# Fitting a minibinder to a bacterial YceI-like protein

How can one small protein cover both a greasy helix and a partly polar sheet? This site on a bacterial lipid/polyisoprenoid-binding YceI-like domain-containing protein posed that problem. Its helix displayed valines and alanines, its strands were rich in threonine, and its loops mixed hydrophobic side chains with charged ones.

Target sequence: MHLGKLTLISTAALLSACSNGADTNTAKMDRTVVEAATDVAGEIEMRGADLSVLPSGTYKSEQGHAYVAFQYWHQEYSRPIIRWGTTDATIVFDNENPENSTLSVSLPTEDLDTGVEAWDKHIKSADFFDVENYPEVTFVSTDISQIKDGYGTLTGNLTIKDVTKPFTLTGTVNKVGKHFRSGVDMFGVSAKGTLSRSEFGVDTYAPSADEIEITIEVEFQKVE

Starting 83-residue binder: GEKRVLLLYDMFQVRYPDQDADLKTFRKLYNLYKKQFPEEFKKMTDDEFVEELMKFYAIYKFAKEKGFTDDEFLELWKLYKAQ

In silico complex, binder last:
Amino acid sequence: MHLGKLTLISTAALLSACSNGADTNTAKMDRTVVEAATDVAGEIEMRGADLSVLPSGTYKSEQGHAYVAFQYWHQEYSRPIIRWGTTDATIVFDNENPENSTLSVSLPTEDLDTGVEAWDKHIKSADFFDVENYPEVTFVSTDISQIKDGYGTLTGNLTIKDVTKPFTLTGTVNKVGKHFRSGVDMFGVSAKGTLSRSEFGVDTYAPSADEIEITIEVEFQKVE
Amino acid sequence: GEKRVLLLYDMFQVRYPDQDADLKTFRKLYNLYKKQFPEEFKKMTDDEFVEELMKFYAIYKFAKEKGFTDDEFLELWKLYKAQ
Repeated sequence: MHLGKLTLISTAALLSACSNGADTNTAKMDRTVVEAATDVAGEIEMRGADLSVLPSGTYKSEQGHAYVAFQYWHQEYSRPIIRWGTTDATIVFDNENPENSTLSVSLPTEDLDTGVEAWDKHIKSADFFDVENYPEVTFVSTDISQIKDGYGTLTGNLTIKDVTKPFTLTGTVNKVGKHFRSGVDMFGVSAKGTLSRSEFGVDTYAPSADEIEITIEVEFQKVE
Repeated sequence: GEKRVLLLYDMFQVRYPDQDADLKTFRKLYNLYKKQFPEEFKKMTDDEFVEELMKFYAIYKFAKEKGFTDDEFLELWKLYKAQ
């Protein structure tokens, strides 16, 4: 908006003030540059769907659209992407008191998929996840009070192997709607988190590849 | 601390994915904002600061495209905030 309002005429006084003691740098800061910078800042769109229209109830991850993956730097060359093949997540959503809502997640580690058969076997061994003794990774929410307008952070107890620690995810609700065929209420989420694998006893070759970036893309559908 | 910077970076990437921010530049701008505007920094929540830093980052990219120094960028930011 280039001076659509007469109240922006006072901006000319600002430009006059900017030209006092003028030099090459002051010429760079003319009204056109400031206006362009304002346009850049004003054009950024943020995510966050309106949760007020999502009914209270129990929602479960839809397995055809449930992705929990992690990445790490491999020797500074690349960032391998490893995912769980099954995500068992349940949200009990309270529309009237959203801070009372809960999230529980179970990720069967036998379903880890590295894309490389030898690595699939090794990552599930006692050197890493030790699936024989610890068949799943779990997350149980403890504080979702910081999620507002479909955006925010969620803290819970993350258990990997025999170690449980607080872990914080940040995420957005991308869309609230109804399934196109069944008509059941549903919503989709994107989330991220970062952790140190050695803090959970998954420390073979640490500190190499110790920082793990978690990416989450999940659709939830109302059950019952 | 470094854990807070990483949390803020995750928040930034989730909420403003089109900014295409890398962690090195994000950390630079976090530290620059904290140093230059400590009173504003202290009174903002993480959510408010991520939104503020989104604008700071976007105008920084614009300023660097125009060949501005960091000092010229900070002057541009102050003029933007004064509106």

Every structure and outcome here was computed by structure prediction, and none was measured experimentally. In each trial, a script changed the parent sequence, meaning the best design so far.

## Trial 1: L76M

Binder L76, in helix 5, sat against target M29, V33, V34 and A37. With methionine in its place, predicted affinity fell, and the change was dropped. The variant could not be placed reliably on the target. Both side chains are hydrophobic, so leucine's branched shape may have mattered.

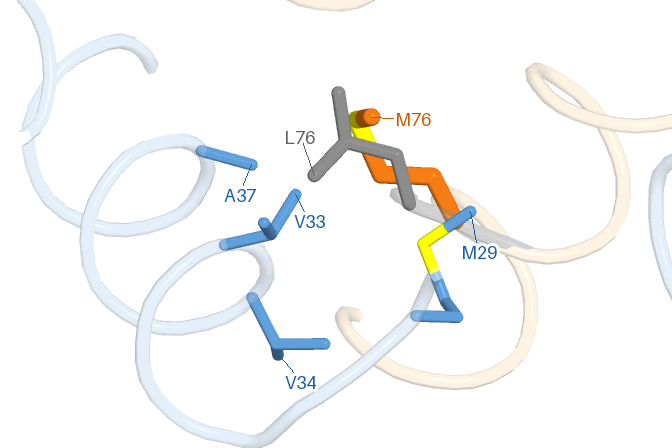
L76M beside target M29, V33, V34 and A37, with the old side chain gray, the new one orange and target residues blue. The close-ups each come from a single predicted structure, whose polar contacts are dashed; the text counts only contacts that most of the models share.

## Trial 2: E51K

E51K reversed a charge in binder helix 4, where the glutamate had no lasting target contact. Predicted affinity held steady, and the parent sequence stayed. The lysine found no steady partner either, which may explain the result, although binder R15 gained a hydrogen bond to the backbone of target R47.

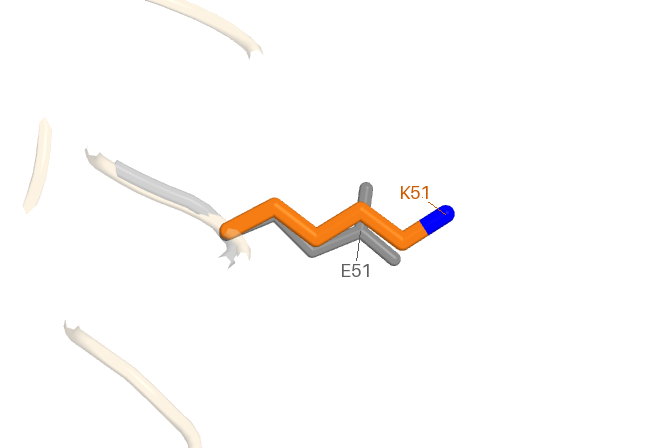
E51K, with no target residue near enough to draw.

## Trial 3: R15I

Binder R15, in helix 1, touched target M46 and Y151 and shared a backbone-to-backbone hydrogen bond with target R47. Isoleucine left predicted affinity about the same and was not kept.

In a shifted pose, I15 lay against target R47 and Y151. Binder D47 gained a hydrogen bond to target T153, while binder Q13 and Y16 lost contacts. Gains and losses perhaps cancelled.

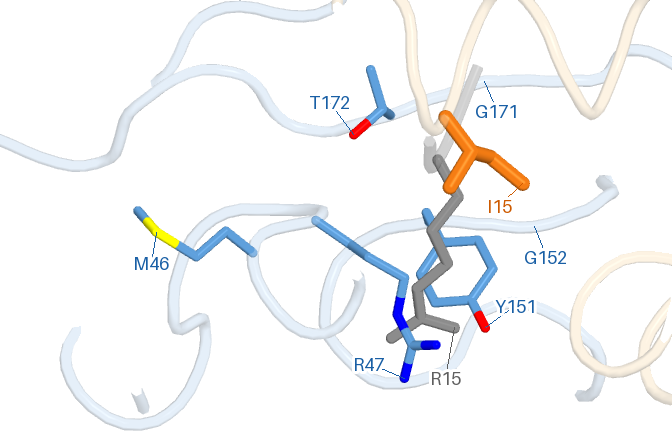
R15I among target M46, R47, Y151 and T172.

## Trial 4: V14A

V14A shortened a binder helix 1 side chain that rested on target strand residues T170, G171, T172, A191 and K192. The change was computed to be roughly neutral, so valine stayed. The binder shifted, and alanine made no consistent contact. Despite its many neighbors, valine was apparently dispensable in this design.

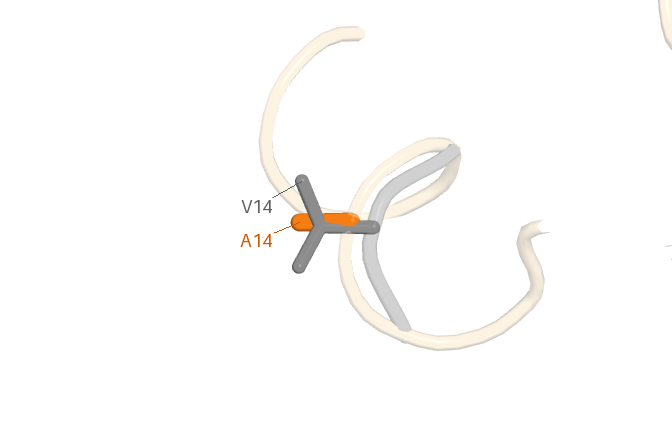
V14A, with the old binder overlaid on the new pose and no target residue within drawing range.

## Trial 5: V14E

The same sheet-facing binder valine next became glutamate. Predicted affinity decreased, and the parent sequence was retained. No dependable pose emerged. Since alanine was tolerated, the likely cost was pressing a larger, charged group against the strands, where it would have to shed water.

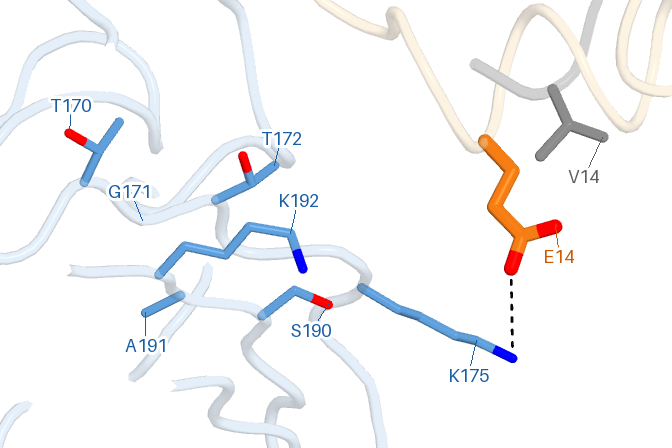
V14E near target T170, G171, T172, A191 and K192.

## Trial 6: M11W, R15Q and K55G

These changes replaced binder M11, which touched target T153 and T170; binder R15, beside target M46, R47 and Y151; and binder K55, which reached from helix 4 to target A41. The combination was computed to be unfavorable and was discarded.

The binder's placement became uncertain. Tryptophan may have crowded the sheet, or glycine may have loosened the helix, but no single change could be blamed.

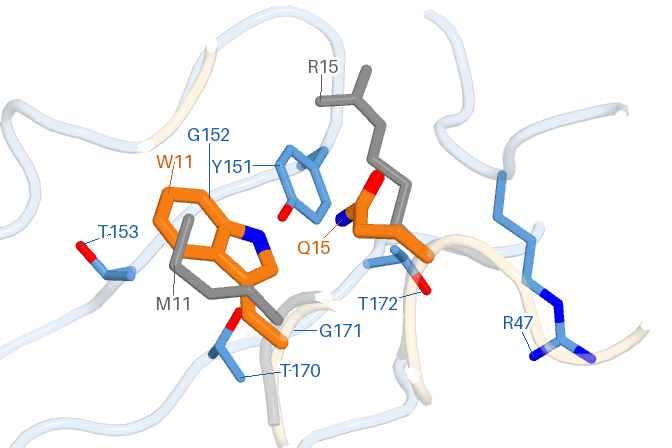
R15Q and M11W overlaid on the earlier pose, near target R47, Y151, T153, T170 and T172.

## Trial 7: F68W, L76N and Y80R

Binder loop residue F68 touched target M29 and V33, beside the patch under binder L76, while binder Y80 in helix 5 met target T38 and A41. When they became tryptophan, asparagine and arginine, respectively, predicted affinity fell. None was kept.

There was no trustworthy pose to inspect. Added polarity plausibly suited this largely nonpolar surface poorly, though the individual effects could not be separated.

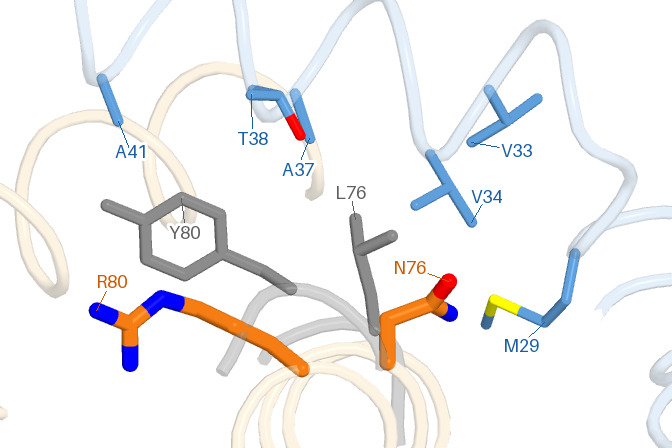
L76N and Y80R superimposed on the earlier pose, facing target M29, V33, V34, A37, T38 and A41.

## Trial 8: D47R, E51K and M54I

All three changes lay in binder helix 4, where D47 touched target Y151, E51 had no steady partner, and M54 touched target I44. Predicted affinity rose, and this variant became the parent sequence.

Binder R47 formed a salt bridge with target D149, lay against target K148 and Y151, and hydrogen-bonded to their backbones. Binder I54 kept the contact with target I44, while binder K51, I54 and K55 all reached target M46. Arginine offers reach, positive charge and hydrogen bond donors that aspartate lacks, which probably suited this loop. Still, the gain belonged to the set, and E51K alone had been neutral.

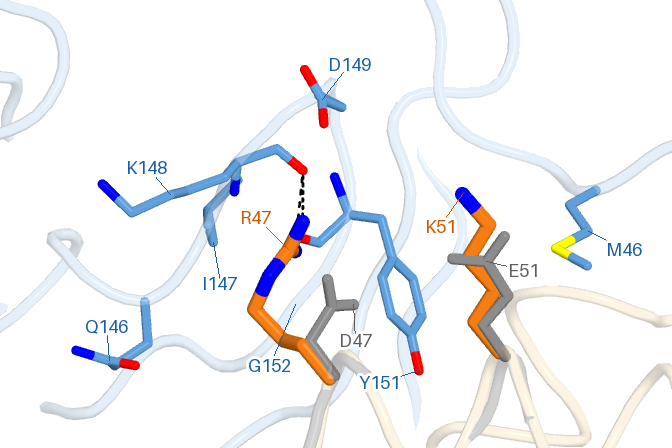
D47R and E51K beside target M46, K148, D149 and Y151.

## Trial 9: F68R

Binder F68 now rested against target K28, M29 and V33. Replacing it with arginine made predicted affinity fall sharply, so phenylalanine remained. The prediction gave no reliable arrangement of the complex. Arginine probably sacrificed hydrophobic packing while bringing a like charge near target K28.

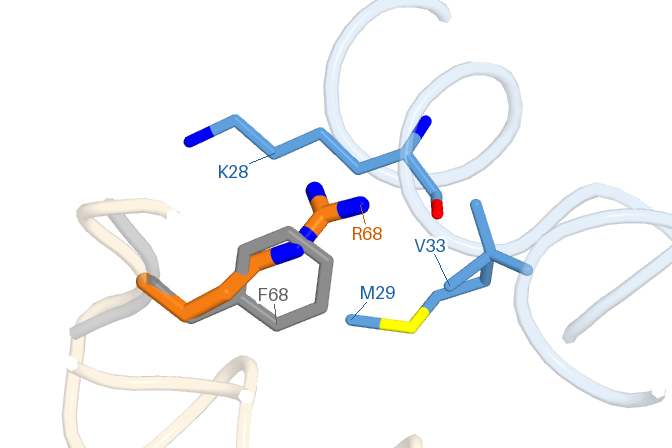
F68R laid onto the earlier pose, with target K28, M29 and V33.

## Trial 10: K42E

K42E reversed a charge in binder helix 3, at a position without stable target contact. Predicted affinity was essentially unchanged, and the change was left behind. Glutamate did not engage the target either, a likely reason for the indifference, though some helix 4 packing against target M46 and Y151 was lost.

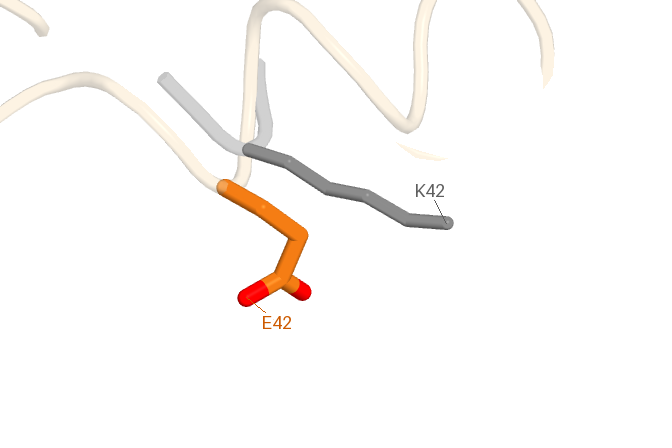
K42E, too far from the target for any of its residues to be drawn.

## Trial 11: R15Q

R15Q returned on its own, replacing the binder arginine that contacted target M46, Y151 and the R47 backbone. Predicted affinity increased greatly, giving a new parent sequence.

Glutamine nestled against target M46, R47 and Y151 and hydrogen-bonded to target T172 and the R47 backbone. Binder L7 also gained contact with target T168 and T170. A shorter, neutral residue may have fitted better beside the target's arginine. Trial 6 had included this change, but with different companions and an earlier parent sequence.

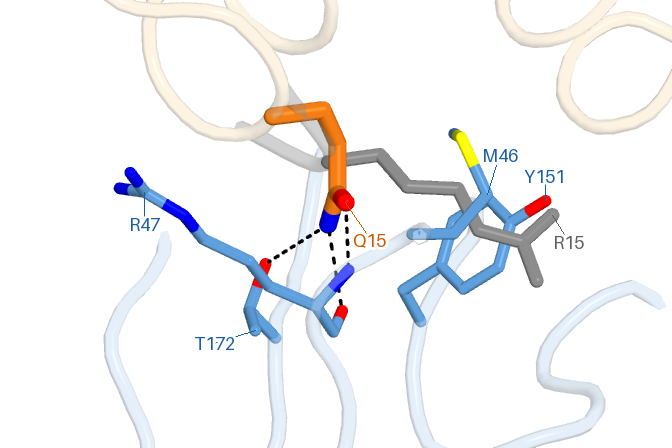
R15Q surrounded by target M46, R47, Y151 and T172.

## Trial 12: L7F

Binder L7, in helix 1, lay across target T153, T168 and T170. With phenylalanine there, predicted affinity stayed level, and leucine was retained. The ring kept those neighbors and added target L169, while other contacts came and went. The extra packing evidently offered no net advantage.

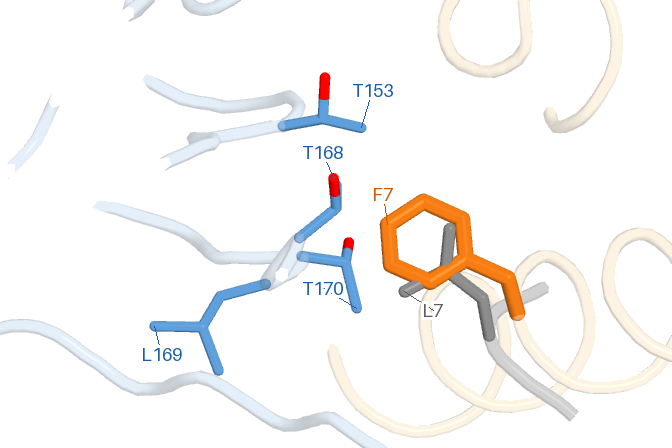
L7F over target T153, T168, L169 and T170.

## Trial 13: R47S

Binder R47 paired with target D149, touched target K148, Y151 and G152, and hydrogen-bonded to K148 and Y151. Shortening it to serine was computed to be unfavorable, so arginine stayed.

Of those interactions, serine kept only a hydrogen bond from its backbone to target Y151. Binder Q15 also lost its bond to target T172. This single change supported the idea that arginine's reach and charge had contributed in trial 8.

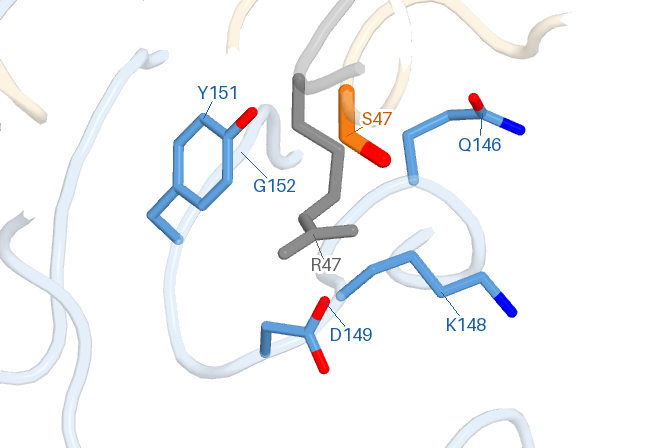
Binder R47S near target K148, D149, Y151 and G152.

## Trial 14: L76D

L76D put aspartate where the binder's leucine covered target M29, V33, V34 and A37. Predicted affinity decreased steeply, and the parent sequence stood. The binder could not be positioned with confidence. A short, charged side chain would be expected to fill this hydrophobic patch poorly and be costly to bury.

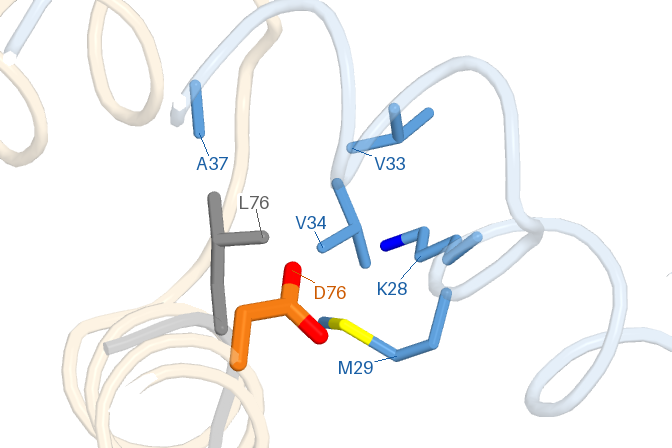
L76D overlaid on the earlier pose, beside target M29, V33, V34 and A37.

## Trial 15: Q15I

Binder Q15 touched target M46, R47 and Y151, with hydrogen bonds to target T172 and the R47 backbone. On changing it to isoleucine, predicted affinity rose, and the change was carried forward.

Isoleucine pressed against target Y151 and T172, while its backbone hydrogen-bonded to that of target R47. Nonpolar packing may have more than repaid the loss of glutamine's polar contacts. Yet isoleucine had brought no gain in trial 3, where it lacked the T172 contact. Its benefit therefore seemed to depend on the helix 4 changes adopted since.

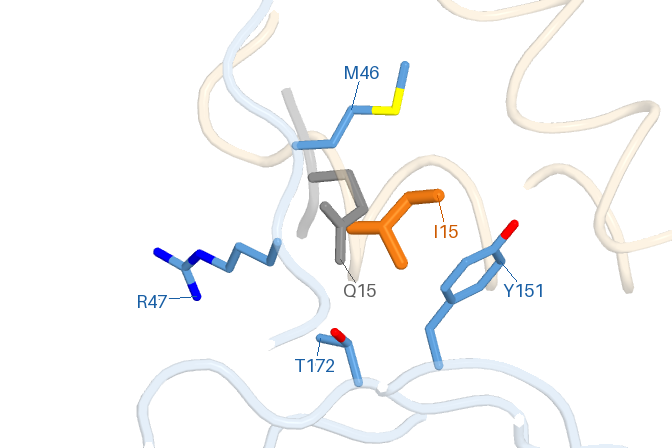
Q15I among target M46, R47, Y151 and T172.

## The final design: R15I, D47R, E51K and M54I

The best design came from trial 15. Its predicted affinity was far above that of the start, and its interface was modelled with confidence.

Final sequence: GEKRVLLLYDMFQVIYPDQDADLKTFRKLYNLYKKQFPEEFKKMTDREFVKELIKFYAIYKFAKEKGFTDDEFLELWKLYKAQ

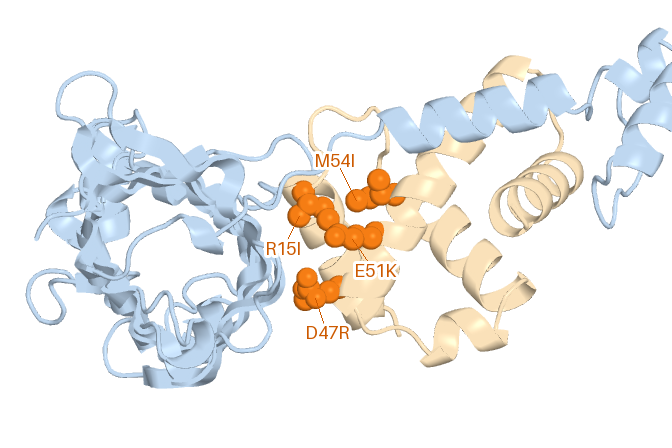
The final complex, with the target pale blue, the binder pale orange and side chains that differ from the start as orange spheres.

## What this target wants from a binder

Against target M29 and the neighboring helix, the predictions favored hydrophobic binder residues: phenylalanine at 68 and leucine at 76, where even methionine fell short. At the target loop around D149, they favored arginine at binder position 47, able to make a salt bridge and bond to the backbone. Binder K51 and I54 together covered target I44 and M46, though neither showed a benefit in isolation.

With that helix 4 in place, the predictions favored an uncharged residue at binder position 15 reaching target Y151 and T172, with isoleucine ahead of glutamine. Extra bulk at binder position 7 and charge reversal at 42 offered nothing. The clearest thing to avoid was charge in place of nonpolar packing, as with glutamate at binder position 14 and, above all, arginine at 68 or aspartate at 76.